The target was a MerR family transcriptional regulator from Chitinophaga, possibly a single domain of the protein. The site combined a short strand near the N-terminus with a helical surface and the proline-rich C-terminal tail. The binder was a 119-residue nanobody, numbered sequentially along its chain rather than by an antibody scheme. All structures and binding outcomes described here were computed, and none was measured.

Target sequence: MKMNNVQRNHMPNSYKVTAHTIKELADLYGVSRAIIKTWLKPFEVEIGPRQGYYYTVAQITIIYSKIGPPPM

Starting nanobody: QVQLQESGGGLVQAGGSLRLSCAASGITGRGKLIAWYRQTPGKQRERIAIISKPGRTRYVDSVKGRFTISRDDAKNTMYLQMNSLIPEDTAVYYCNLIFVQDWWMTKFWGRGTQVTVSS

In silico complex, binder last:
């Protein structure tokens, strides 16, 4: 079945941002944790320190706005 | 209602170049990123290029140095310049518009354009 671009993708194609550890981010982006840390380094002041092992929803939102969300 | 229309796909010999365009209409809001994906039959869609805040780009290794993503905000149009094409670049190419705002992300997709690279 052929569909227009709206019908080919779920609409609204909106996803809630969730909290993640660095390990989870690495898995989602398909890269090593070292690479994630390298990508985030230029933004580390704006992102702020982790809460224990994870970034909060607010921090993940900043991360996604800077480097894009993980590829599906 | 955001709408995306890709153009510029087609058949090209290996070593050739194509420029894909993606015209966007209905755009509002802030925090948008622009990406290009491609998909070969039987495989998952792969993000090959993304452009974030002005001029900051990232590419997968298989296209780095050959492909260039860019945007013209005055025309609400985004581009993928594809050089030194090889048969492995044969795929349907999709443009992707991403909004990240208020603890949500929203993605819009184009209909795709076929690129076929012959040897």

In the starting model, binder CDR3 residues W103, M105 and K107 paired through their backbone with target V17, Y15 and N13, while I98 and V100 lay against the target's tail and last helix, respectively. Binder L33 in CDR1 touched target S65, CDR2 reached target W39, F43, K66 and I67, and framework R47 met the tail. A script chose the substitutions, and each mutant was built on and compared with the current lead, initially the starting nanobody.

K107→H in CDR3 was predicted to be favorable for binding the target. Like the lysine, the histidine bonded to the backbone of target N13 and packed against target Y15, but it added a hydrogen bond to Y15 and a contact with target M72. Binder Y37 also gained a hydrogen bond to the M72 backbone. A compact polar ring may have fitted between strand and tail better than a flexible cation. This mutant became the current lead.

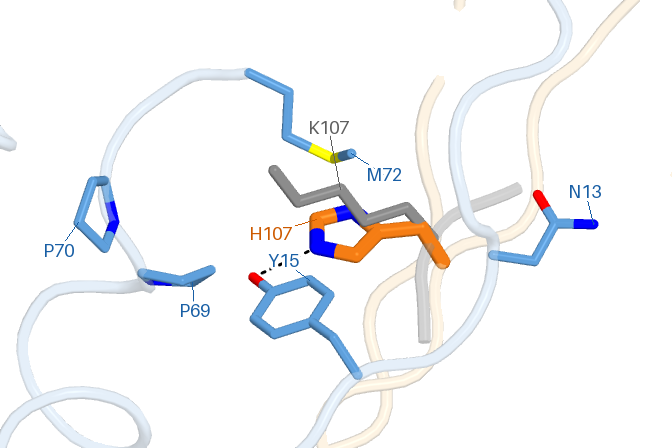
K107→H beside target N13, Y15, P69, P70 and M72, with the old side chain gray, the new one orange and target residues blue. Only one of the repeated predictions is pictured each time, with dashes for its possible hydrogen bonds; the text counts only contacts that most of the models share.

Relative to the current lead, S52→D in CDR2 made the nanobody a poorer predicted binder. The serine had hydrogen-bonded to the backbone of target K66, whereas the aspartate only grazed target S65 and K66, and binder R58 lost its bond to the target I67 backbone. A carboxylate normally cannot donate a hydrogen bond and was probably ill suited to the carbonyls at this helix end.

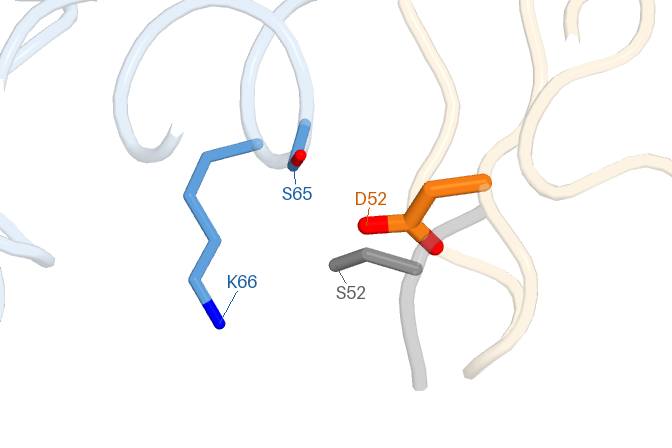
S52→D with target S65 and K66.

Predicted binding, given D102→N/W104→I in CDR3, stayed level. Position 102 made no persistent target contact with either residue. The tryptophan had rested on target S14, Y15 and K16, which the isoleucine only brushed, suggesting that the large ring contributed little. The pair was not retained.

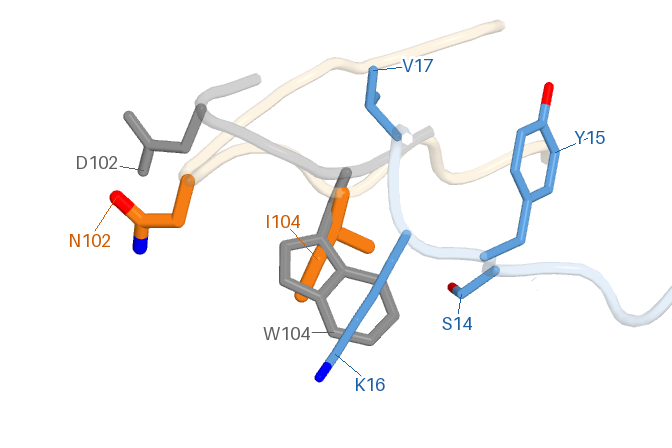
D102→N/W104→I with target S14, Y15, K16 and V17.

R56→N in CDR2 was likely neutral for binding, according to the model. The arginine had packed against target F43 and K66, placing its charge near that of the lysine. The asparagine instead hydrogen-bonded to the K66 backbone, while the bonds from binder R58 to target I67 and binder H107 to target Y15 were lost. Gains and losses may have offset each other, and the lead was unchanged.

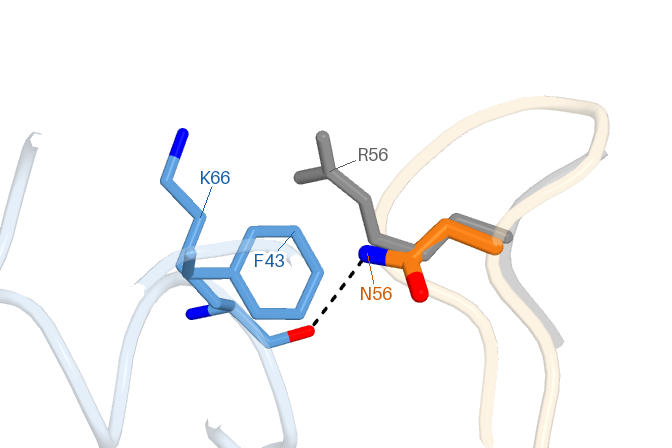
R56→N with target F43 and K66.

S52→D/R58→N in CDR2 was predicted to be strongly unfavorable. In the lead, these positions bonded to the backbone of target K66 and I67, and the arginine also lay against target W39 and I67. The mutant could not be placed reliably on the target, so its contacts offered no explanation. The loss exceeded that of S52→D alone, but R58→N was not tested separately.

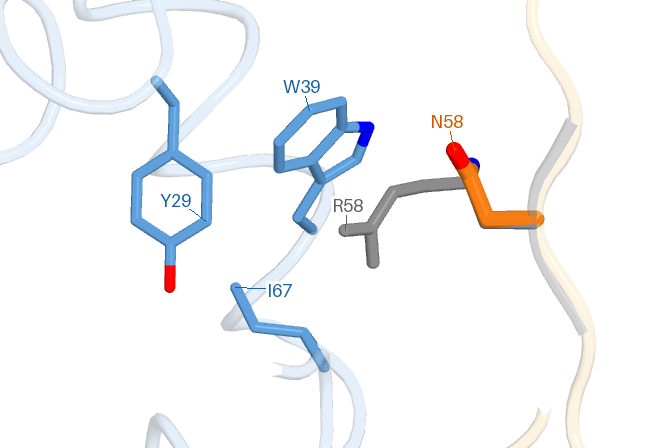
R58→N with target Y29, W39 and I67, the mutant being superimposed on the earlier design's pose.

Compared with the current lead, H107→E yielded a weaker binder in the prediction. The glutamate kept the backbone bond to target N13 and the hydrogen bond to target Y15, but neither it nor binder W109 contacted target M72. The advantage of histidine therefore seemed to lie more in packing against the tail than in bonding to Y15.

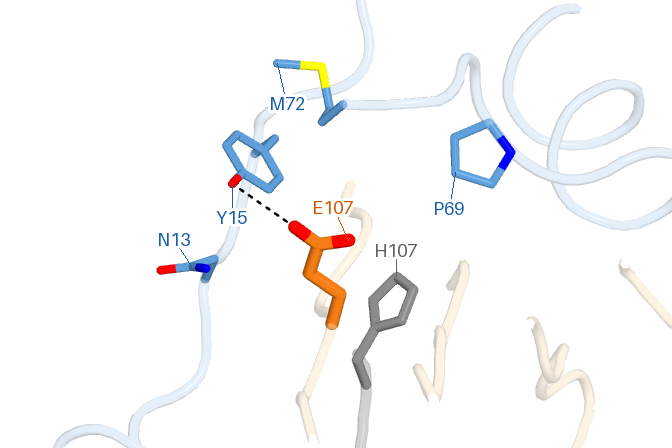
H107→E with target N13, Y15, P69 and M72.

With L33→W in CDR1, computed binding dropped sharply. The leucine had rested on target S65. The tryptophan hydrogen-bonded to the backbone of target Y64 and spread across target K66 through P69, while binder R56 lost contact with target F43 and K66. Despite its wider reach, the indole may have been too bulky to let the neighboring CDR2 settle.

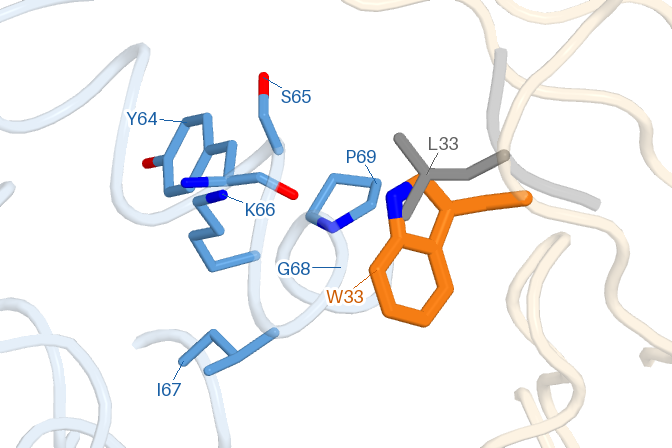
L33→W with target Y64, S65, K66, I67, G68 and P69.

S52→T was expected to be neutral relative to the current lead. Threonine preserved the hydrogen bond to the target K66 backbone and added packing against K66 and target I67. A small hydroxyl-bearing residue thus appeared sufficient, with no net benefit from the extra methyl group, and serine was kept.

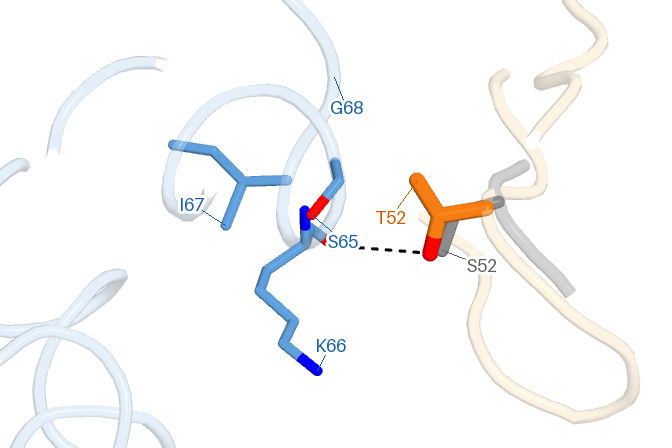
S52→T with target S65, K66, I67 and G68.

The prediction for I98→Y/W104→N in CDR3 was unfavorable. The tyrosine still contacted target P69, as the isoleucine had, but the asparagine made only marginal contact with the target strand where the tryptophan had packed. The binder shifted on the target, and its L33 left target S65. The earlier tolerance of isoleucine at 104 pointed toward crowding by the tyrosine, although neither substitution was isolated.

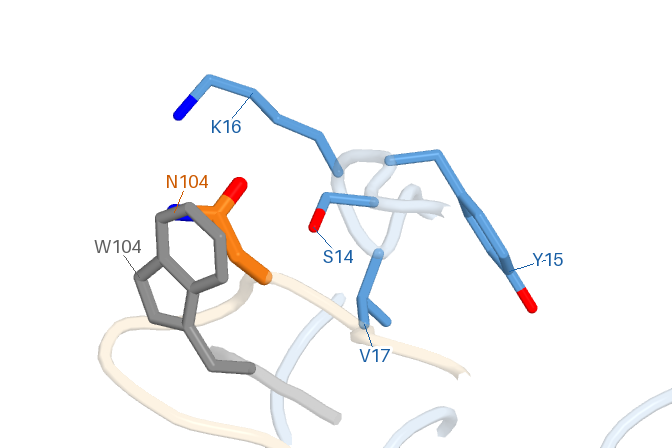
W104→N with target S14, Y15, K16 and V17.

Relative to the current lead, R58→L/M105→V made the nanobody a better predicted binder. In CDR2, the leucine kept the packing against target W39 and I67 without the arginine's charge or its bond to the I67 backbone. In CDR3, the valine kept the backbone pairing with target Y15 and the contacts with target Y15, Y64 and P69, giving up target V17, while binder V100 regained a contact with Y64 that it had lost with K107→H. Valine's preference for strands or the removal of a charge beside hydrophobic residues could have helped, but the two were not separated. This mutant became the current lead.

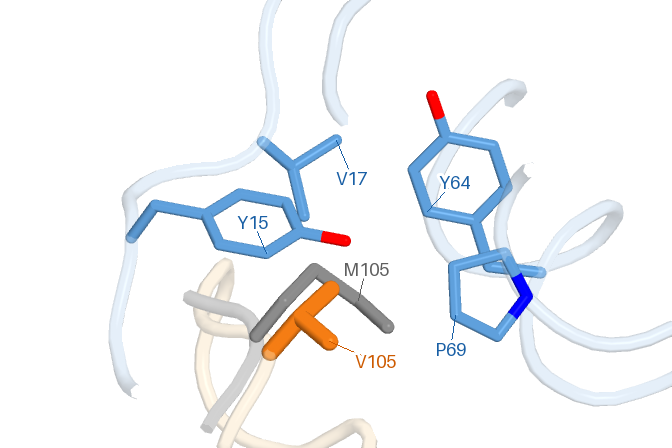
M105→V with target Y15, V17, Y64 and P69.

Modelled binding fell steeply with L33→Y/S52→I. The tyrosine exchanged the leucine's contacts with target S65 and G68 for a bond to the target Y64 backbone and packing on target P69, which binder I98 no longer reached. The isoleucine lay against target I67 and G68 but could not replace the serine's hydrogen bond. The resemblance to L33→W suggested that an aromatic residue at 33 was again disruptive, though position 52 may have contributed.

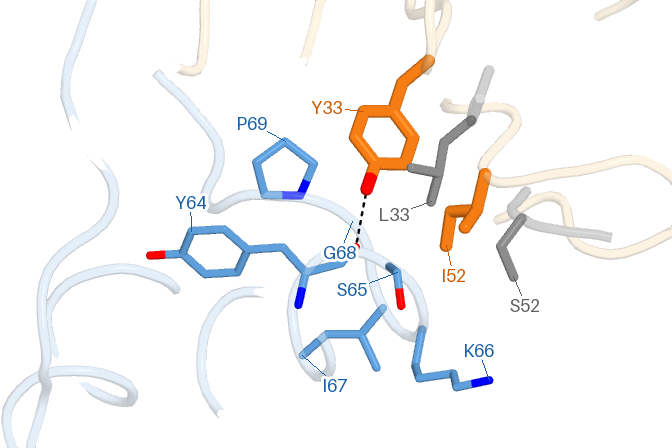
L33→Y/S52→I with target Y64, S65, K66, I67, G68 and P69.

L33→I/I98→L was likely detrimental to binding, as computed against the current lead. Binder residue 33 kept target S65 but lost G68, residue 98 remained on target P69, and binder W109 lost its contacts with target N13 and M72. Because both substitutions only moved a branch point, side-chain shape appeared to matter at one or both positions.

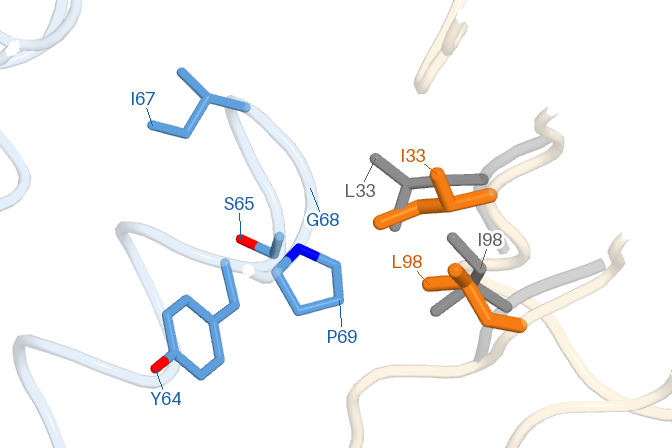
L33→I/I98→L with target Y64, S65, I67, G68 and P69.

P54→E in CDR2 had no appreciable predicted effect and was not carried forward. The proline had made no lasting contact, and the glutamate only skimmed target K66 despite their opposite charges. Binder S52 lost its bond to the K66 backbone, which suggested that loss of this bond alone did not account for the earlier S52→D result.

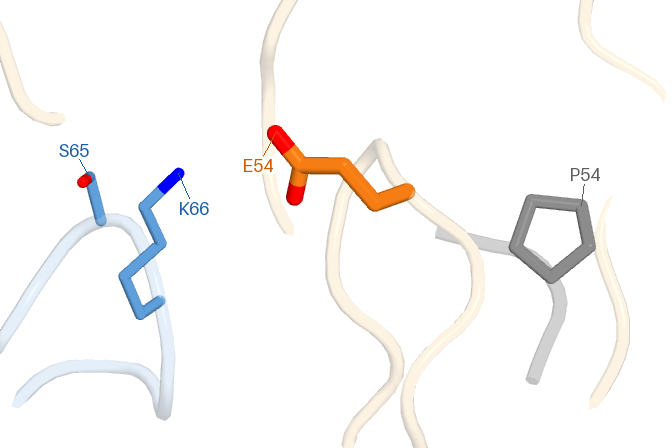
P54→E with target S65 and K66, the previous binder being superimposed on the new pose.

In the model, W104→L/T106→N in CDR3 gave a binder equivalent to the current lead, which remained in place. The leucine retained only target K16 from the tryptophan's contacts, and the asparagine reproduced the threonine's hydrogen bond to target S14. This stretch probably relied more on backbone pairing than on these particular side chains.

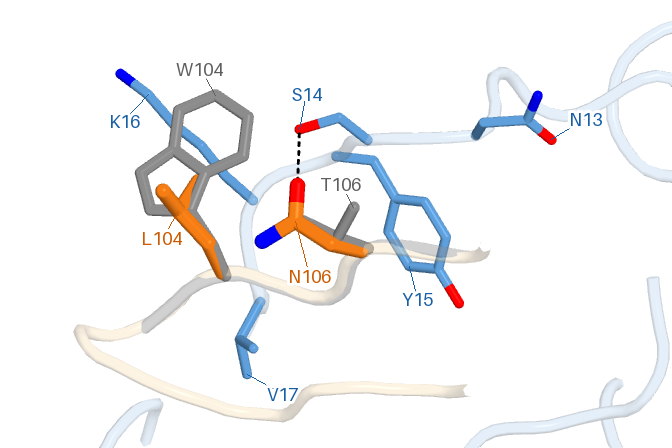
W104→L/T106→N with target N13, S14, Y15, K16 and V17.

Given L58→G, predicted binding held steady, and leucine was kept. Glycine gave up the packing against target W39 and I67, so those contacts appeared dispensable. The earlier gain from R58→L/M105→V therefore more plausibly came from the valine or from removing the arginine than from the leucine itself.

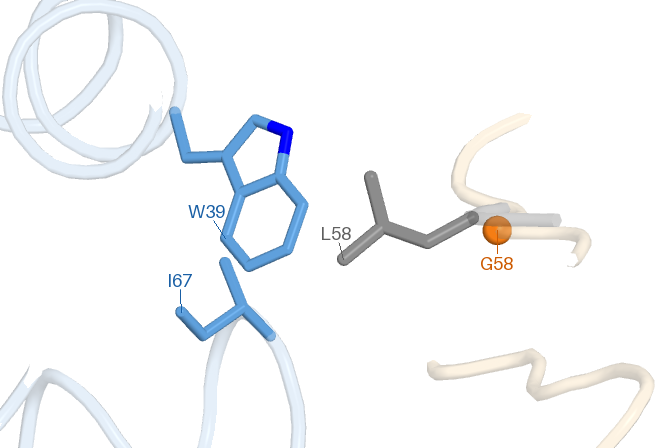
L58→G with target W39 and I67.

R56→S was predicted to be neutral relative to the current lead and was not adopted. The serine scarcely reached target F43 and lost both the packing against target K66 and the like-charge pairing with it. Together with R56→N, this suggested that the arginine offered little net benefit.

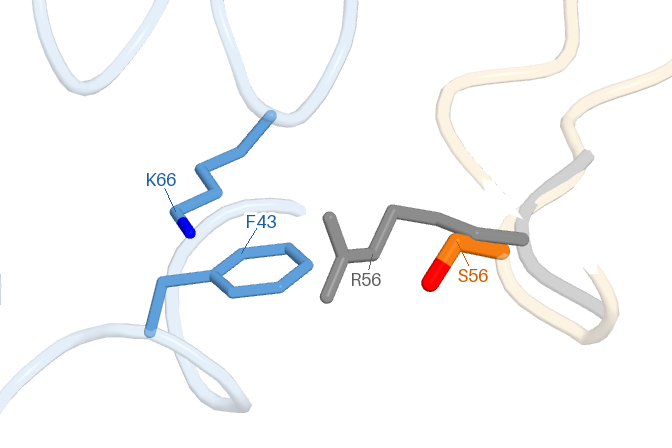
R56→S with target F43 and K66.

The best design carried R58→L/M105→V/K107→H. It was predicted to bind far better than the starting nanobody, and its interface was modelled with confidence.

Final nanobody: QVQLQESGGGLVQAGGSLRLSCAASGITGRGKLIAWYRQTPGKQRERIAIISKPGRTLYVDSVKGRFTISRDDAKNTMYLQMNSLIPEDTAVYYCNLIFVQDWWVTHFWGRGTQVTVSS

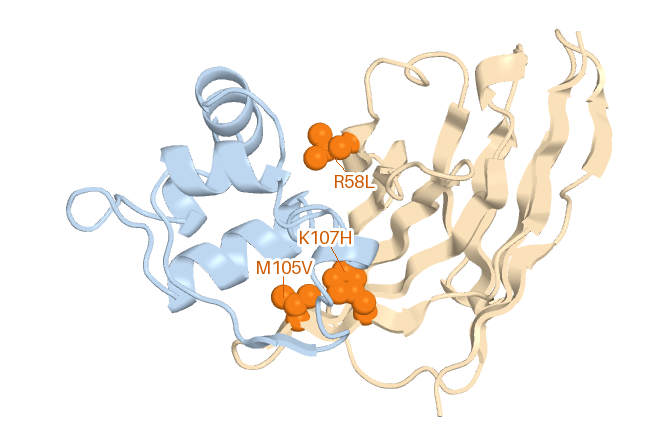
The final complex, with the target pale blue, the binder pale orange and the side chains that differ from the start shown as orange spheres.

Overall, the predictions favored a CDR3 whose backbone at 103, 105 and 107 paired with target V17, Y15 and N13, with a hydrophobic residue at 105 against target Y15, Y64 and P69. Histidine was preferred to lysine or glutamate at 107, where it joined binder Y37 and W109 in holding target M72. Binder V100 and W103 covered the target's last helix and R47 engaged its tail, although these were never varied. Where that helix met the tail, the predictions favored leucine at binder position 33, isoleucine at 98 and serine or threonine at 52. Binder positions 54, 56, 58, 102, 104 and 106 accepted at least some replacements with little predicted change. The features to avoid were aromatic bulk at 33 and aspartate at 52 and, less certainly because they were tested only in pairs, isoleucine at 52 and altered size or branching at 98.